# Side-chain swaps in a minibinder against a Toxocara canis TPR protein

The target is the TPR_REGION domain-containing protein from Toxocara canis, possibly a single domain of it.

Target sequence: LYEKCLMLVQEEGDVHREAEICSKLAAAHWKLFHSREAIAYYEHSLAVYQQLANLRAMMCIYSDTAKIHQSRNALQECHSCLR

Starting minibinder sequence: SNREKKGFKQIVELELEGLIIELEYRRNKRKAEKKLKAAEKKGGSDDDVEKPRREFKEADREYRRNKRKWRRKLRRAYRKYDGPELKEMIRELQ

The predicted pose of the binder on its target:
């Protein structure tokens, strides 16, 4: 599903929408606790927003990525303690 | 619970299916529009432009059909995976 979404939006040729869709894909992965994959999609979105010089969108991505790293540390500690 | 986590996974995947339906609709509309512009540029007859117009209308019908099916799937998932933890996760999605 994720790869198909990315392929379809890349076919559109609209880099602004590509960044938006990548952020949505990252958010979907994050909600499923796939933090590595979420970070990868956010990095893709970040690279595109850098090309567009959209500083506000970049700041949002940095914030979300930081939350993922913080959440991942907590999940690893919890997983280790519970098991 | 494991049941609530499985239900949440299904709902997130259904939201991704909804996104694919939107993106495929946009792709089909773009392709039909491109064909229509090409036919008009050549000065084609009414018959030459009718096929792209039909494709344009078919894209709308396909989209409505897929959205209806998708909405039914989403409603069934919400009914099947009811729980307080799942309700909180869904609230955060919106």
């Amino acid at each position: 599903l994720y790869e198909k979404c990315l392929m379809l939006v890349q076919e559109e040729g609209d880099v602004h929408r590509e960044a938006e869709i990548c952020s949505k894909l990252a958010a979907a992965h994050w909600k499923l606790f796939h933090s590595r994959e979420a970070i990868a999609y956010y990095e893709h979105s970040l690279a595109v927003y850098q090309q567009l010089a959209n500083l506000r969108a970049m700041m949002c991505i940095y914030s979300d990525t930081a939350k993922i790293h913080q959440s991942r540390n907590a999940l690893q500690e919890c997983h280790s303690c519970l098991r | 619970s494991n049941r609530e986590k499985k239900g949440f996974k299904q709902i997130v995947e259904l939201e991704l299916e909804g996104l694919i339906i939107e993106l495929e609709y946009r792709r089909n509309k773009r392709k039909a529009e491109k064909k229509l512009k090409a036919a008009e540029k050549k000065g084609g007859s009414d018959d030459d432009v009718e096929k792209p117009r039909r494709e344009f209308k078919e894209a709308d019908r396909e989209y409505r059909r897929n959205k209806r099916k998708w909405r039914r799937k989403l409603r069934r998932a919400y009914r099947k995976y009811d729980g307080p933890e799942l309700k909180e996760m869904i609230r955060e999605l919106q």

All structures and binding effects here are computed estimates that only experiments could confirm.

1. The predicted binding verdict for R30L/V49P in the binder: worsened. The comparison was with the reference, the best design so far, which at this point was the starting sequence. Binder Arg30, on helix 1, had rested against target Glu12, while Val49, on helix 2, had no lasting contact with the target. Leucine removed a positive charge beside an acidic residue, and proline tends to disrupt helices. The candidate could not be placed reliably on the target, and either swap might have been responsible.

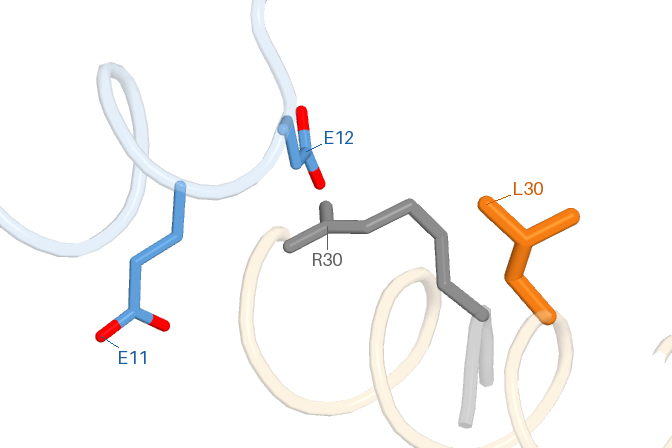
R30L near target Glu11 and Glu12, with the old side chain in gray, the new one in orange and target residues in blue. In every panel, a dashed line is a polar contact in that particular model; only those that persist from model to model count as bonds in the text.

2. Benchmarked against the reference, the E24F/L93I candidate ranked lower for predicted binding. Binder Glu24 had formed a salt bridge with target Lys4 and leaned on target Leu8, while Leu93, on helix 3, had touched target Lys31. Phenylalanine cannot form that salt bridge, and isoleucine branches closer to the backbone than leucine. The lost charge pair was a plausible cause, but no dependable bound structure emerged to show it.

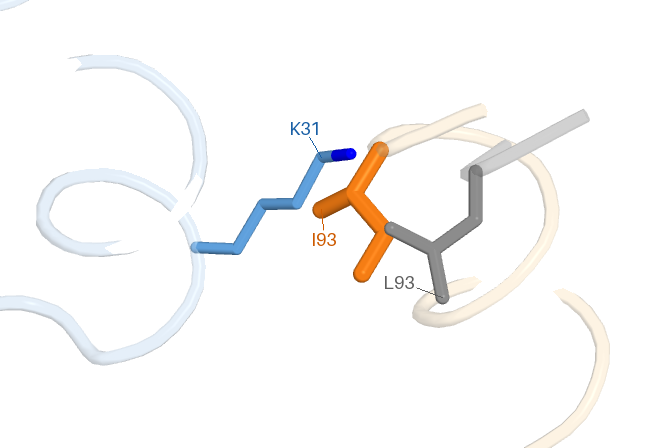
L93I beside target Lys31, with the candidate laid onto the earlier design's pose.

3. With I20E/E24Y, the binder was expected to bind less tightly. Binder Ile20 had nestled against target Leu1, Lys4 and Cys5. Glutamate put a charge into that largely nonpolar contact, while tyrosine took away the acid that had paired with target Lys4. The binding position became uncertain, which suggested that an acid one helical turn away could not simply stand in for Glu24.

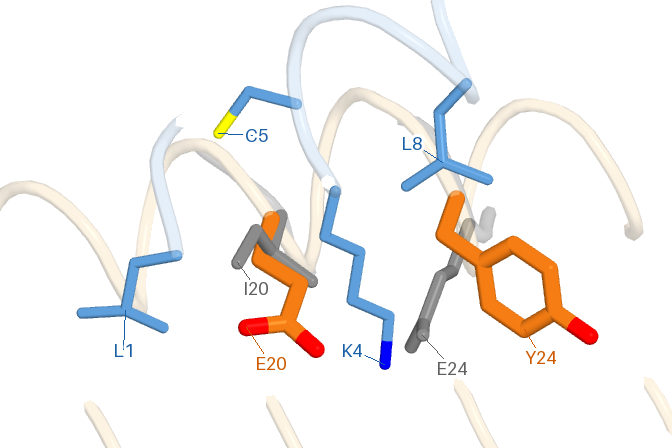
I20E/E24Y with target Leu1, Lys4, Cys5 and Leu8, the candidate laid onto the earlier design's pose.

4. Carrying E24D/R26E, the binder formed a weaker predicted interaction with the target than the reference did. Binder Arg26 had lain against target Arg17, positive beside positive, so reversing its charge looked favorable on paper. Aspartate kept the charge at position 24 but shortened its reach toward target Lys4. The shorter acid may have fallen short, or Arg26 may have been useful despite its neighbor. With no trustworthy model of the complex, the question stayed open.

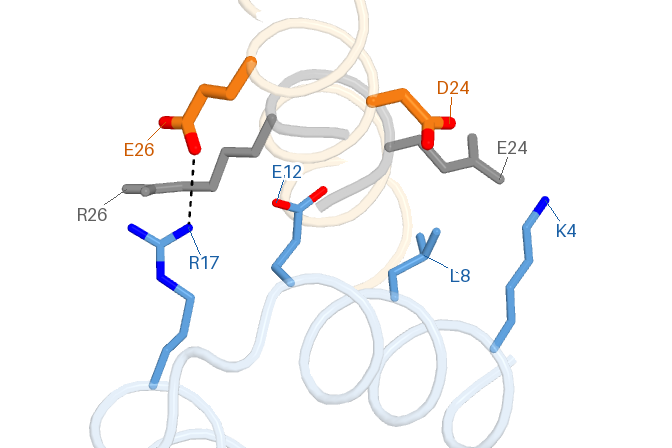
R26E/E24D with target Lys4, Leu8, Glu12 and Arg17.

5. For L19F/R30L in the binder, the computed binding verdict was a decline. Binder Leu19 had sat against target Cys5 and Ile21, where a rigid aromatic ring may have been hard to accommodate. However, the candidate also gave up the arginine next to target Glu12, as candidate 1 had. Its placement was unreliable, and the loss could not be pinned on phenylalanine.

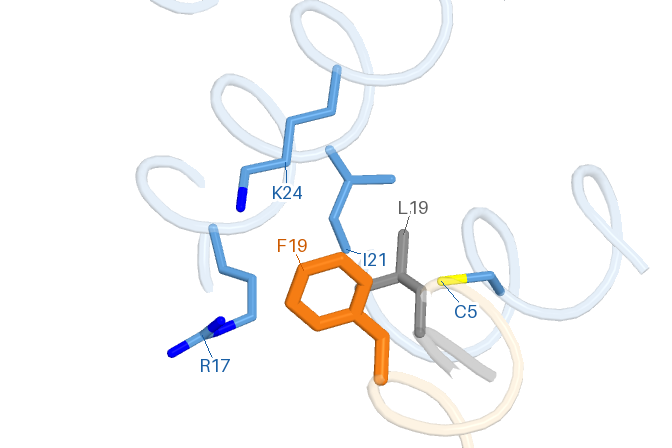
L19F with target Cys5, Arg17, Ile21 and Lys24.

6. Set against the reference, I20E/R30Y ranked lower for predicted binding. Glutamate again replaced the binder's hydrophobic contact with target Leu1, Lys4 and Cys5, and tyrosine replaced the positive side chain by target Glu12. Both swaps made the binder more negative, and no convincing bound arrangement was found. Keeping Glu24 this time was not enough to preserve the interaction.

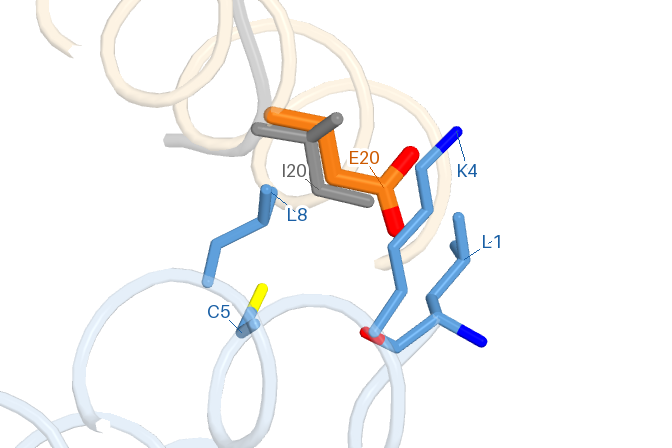
I20E with target Leu1, Lys4, Cys5 and Leu8, the candidate laid onto the earlier design's pose.

7. With L23N/R30K, the binder was predicted to hold the target less tightly. Binder Leu23 had covered target Cys5 and Leu8, a greasy surface poorly suited to a small polar asparagine. Lysine retained the positive charge near target Glu12, so L23N was the more drastic change chemically. Still, the complex was too uncertain to show whether lysine could do arginine's job.

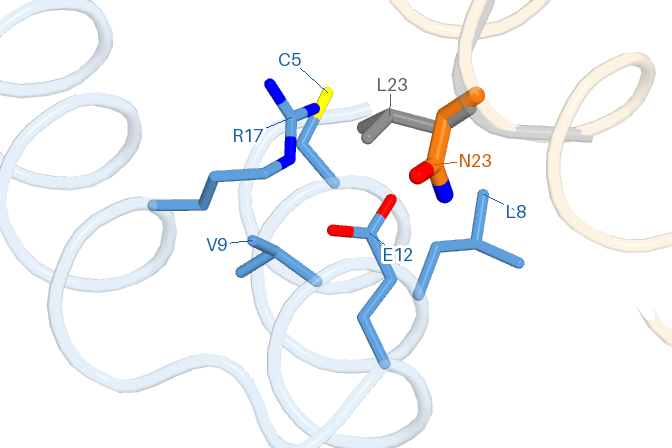
L23N with target Cys5, Leu8, Val9, Glu12 and Arg17, the candidate laid onto the earlier design's pose.

8. Carrying V12A/L93Q, the binder made a modelled interaction that was weaker than the reference's. Binder Val12 had fitted against target Ala28 and Leu32, and Leu93 against target Lys31. Alanine is smaller and glutamine more polar, so together they probably thinned the hydrophobic cover at this end of the target helix. The candidate had no well-defined position on the target, and the starting design remained the reference.

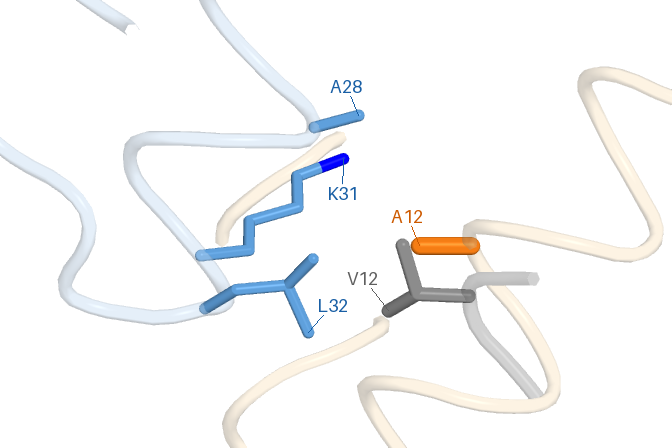
V12A with target Ala28, Lys31 and Leu32.

9. The predicted binding verdict for L19M/K87Q in the binder: improved. Binder Met19 kept leucine's contacts with target Cys5 and Ile21 and also reached target Lys24. Methionine is hydrophobic, unbranched and flexible, which may have let it follow a surface less suited to the phenylalanine of candidate 5. Position 87, on helix 3, had no persistent target contact before or after. The contacts therefore pointed to L19M, although neither swap was tested alone. Both were carried forward in the new reference.

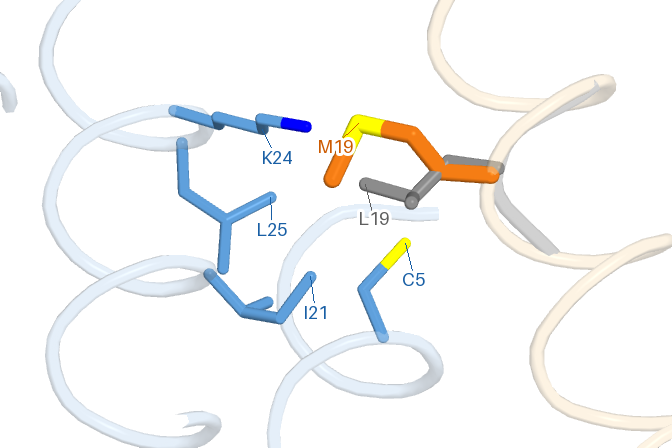
L19M with target Cys5, Ile21, Lys24 and Leu25.

10. Benchmarked against this reference, E15W/I20Y ranked far lower for predicted binding. In the reference, binder Glu15 formed a salt bridge with target Lys31, which tryptophan could not maintain. Tyrosine brought a bulky ring to the spot where Ile20 had met target Leu1, Lys4 and Cys5. Lost charge pairing and crowding were both plausible explanations, but the candidate yielded no credible complex in which to check them.

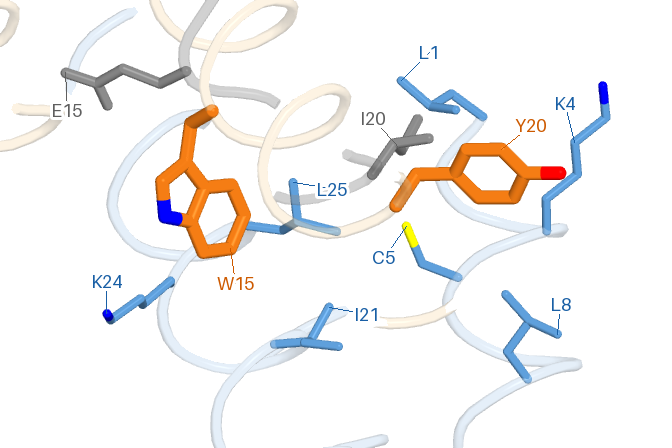
I20Y/E15W with target Leu1, Lys4, Cys5, Leu8, Ile21, Lys24 and Leu25.

11. With L23F/E24S, the binder was expected to bind much less tightly. Binder Leu23 lay against target Cys5, Leu8 and Val9 in the reference, and phenylalanine kept its hydrophobic character while changing its size and shape. Serine was too short and lacked the charge to reproduce Glu24's bridge to target Lys4. The binder's placement was again doubtful. Together with candidate 7, this hinted that position 23 depended on fit as well as hydrophobicity.

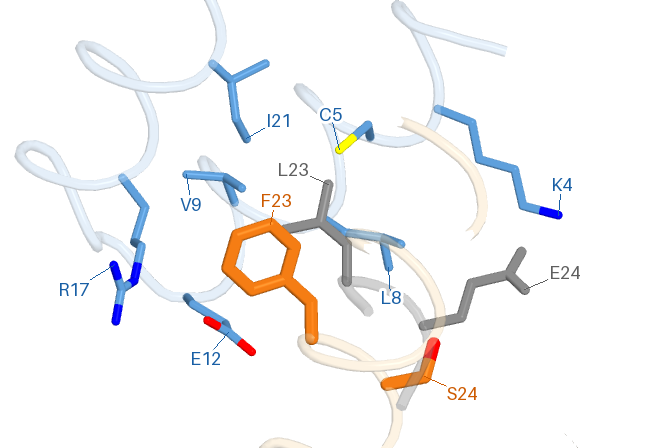
L23F/E24S with target Lys4, Cys5, Leu8, Val9, Glu12, Arg17 and Ile21.

12. Carrying I20V/E24L, the binder formed a far weaker predicted interaction than the reference did. Valine trimmed just one carbon from the binder side chain facing target Leu1, Lys4 and Cys5. Leucine could in principle still touch target Leu8, but could not pair with the charge of Lys4. No reliable bound structure was obtained. Every candidate that altered Ile20 or Glu24 had lost ground, which suggested that both mattered, though each such swap had come with a second one.

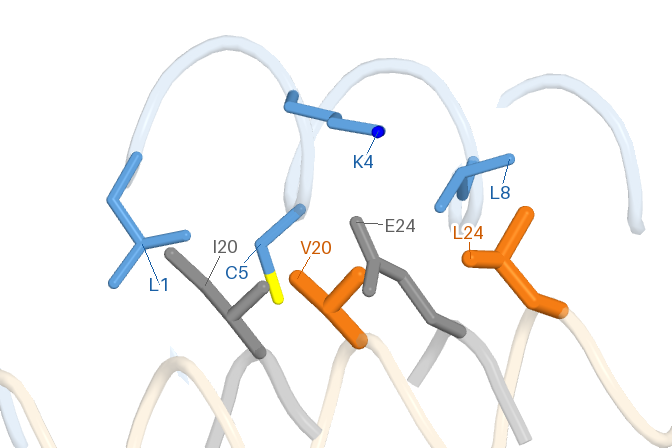
I20V/E24L with target Leu1, Lys4, Cys5 and Leu8.

13. For F8R/K35A in the binder, the computed binding verdict was a large improvement. Binder Phe8 had simply rested on target Lys31, whereas Arg8 donated a hydrogen bond to that residue's backbone and lay against target Phe33. Target Lys31 sits near the end of a helix, where exposed backbone carbonyls are good partners for arginine. Binder position 35 stayed clear of the target as either lysine or alanine.

The wider interface shifted too. Binder Val12 and Met89 gained contact with target Lys31, and Met19 with target Leu25, while binder Lys9 let go of target Leu32 and Leu93 of target Lys31. F8R was the likelier driver, but it was not tested alone. The candidate, with both swaps, became the reference.

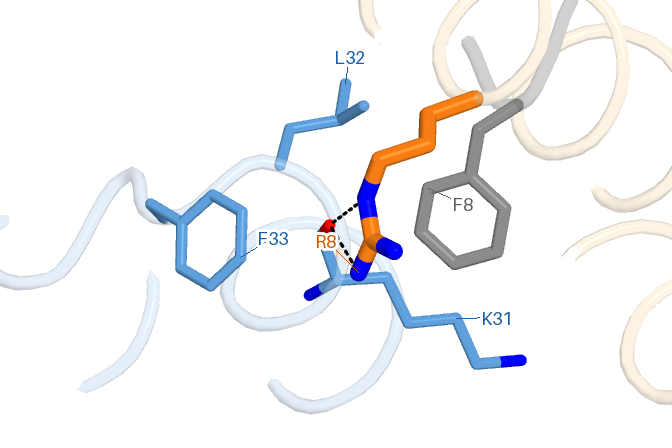
F8R with target Lys31, Leu32 and Phe33.

14. Set against the new reference, K5M/E13D ranked about equally for predicted binding. Binder Met5 reached target Phe33, where lysine had made no regular contact. Meanwhile, the shorter Asp13 only grazed target Leu1, on which Glu13 had rested. A small gain may have offset a small loss, or neither may have mattered much. The swaps were not kept.

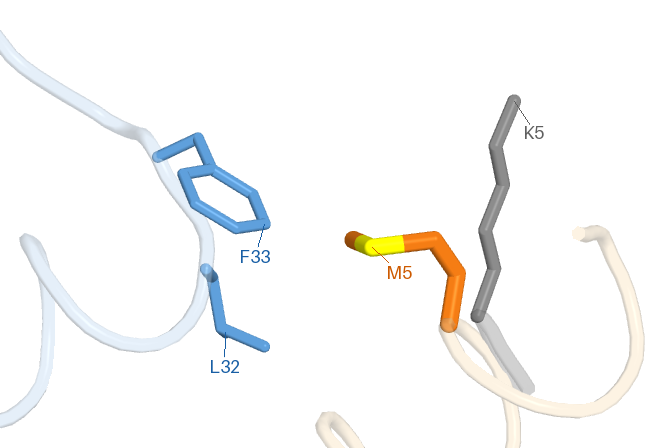
K5M with target Leu32 and Phe33.

15. With K31R/D46G, the binder was expected to bind about as tightly as the reference. The binder's own Lys31 had made no sustained contact, and arginine there just brushed target Glu11. At the same time, binder Arg27 lost its salt bridge to Glu11, so the new arginine may have competed for an existing partner. Position 46, on helix 2, remained away from the target. The reference was unchanged.

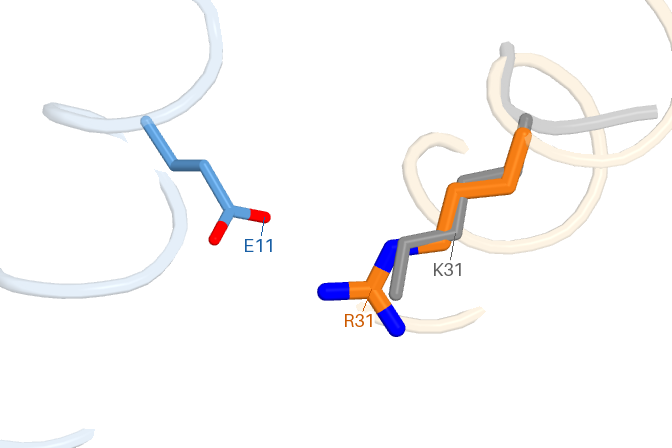
Binder swap K31R with target Glu11.

16. Carrying E13D/K37R, the binder formed a predicted interaction that roughly matched that of the reference. Binder Asp13 again kept only a faint touch on target Leu1, and position 37 did not engage the target with either side chain. With no new contact to compensate this time, the result suggested that Glu13's contact contributed little. Neither swap was retained.

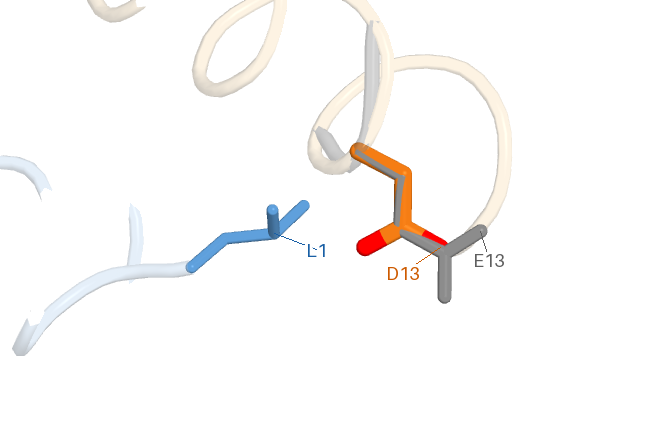
E13D with target Leu1.

The best design overall was candidate 13, which carried F8R/L19M/K35A/K87Q relative to the start. It ranked far above the starting design for predicted binding, and its interface was modelled with confidence.

Final sequence: SNREKKGRKQIVELELEGMIIELEYRRNKRKAEKALKAAEKKGGSDDDVEKPRREFKEADREYRRNKRKWRRKLRRAYRKYDGPELQEMIRELQ

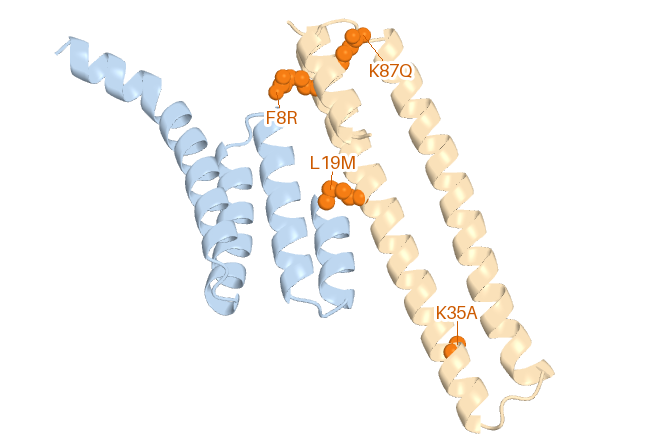
The whole final complex, with the target in pale blue, the binder in pale orange and the side chains that differ from the start as orange spheres.

For this target, the predictions favored a hydrophobic stripe along binder helix 1. Val12 met target Ala28, Lys31 and Leu32, Leu16 met Leu1 and Tyr2, and Ile20 and Leu23 covered the patch around Cys5 and Leu8. A flexible methionine at binder position 19 reached across target Cys5, Ile21, Lys24 and Leu25. At one end, the favored design used Arg8 to bond to the target's Lys31 backbone and touch Phe33, while binder Met89 on helix 3 also contacted Lys31.

Around that stripe, the models favored complementary charges: binder Glu15 with target Lys31, Glu24 with Lys4, and Arg26 and Arg30 with Glu12. Binder Arg27 paired with target Glu11, although losing that bridge came at no evident cost, and position 13 tolerated a shorter acid. The predictions argued against aromatic rings at binder positions 19, 20 and 23, against smaller or polar side chains at 12, 20 and 23, and against replacing Glu24 or Arg30. Because every candidate carried two swaps, these preferences remain inferences about the individual positions.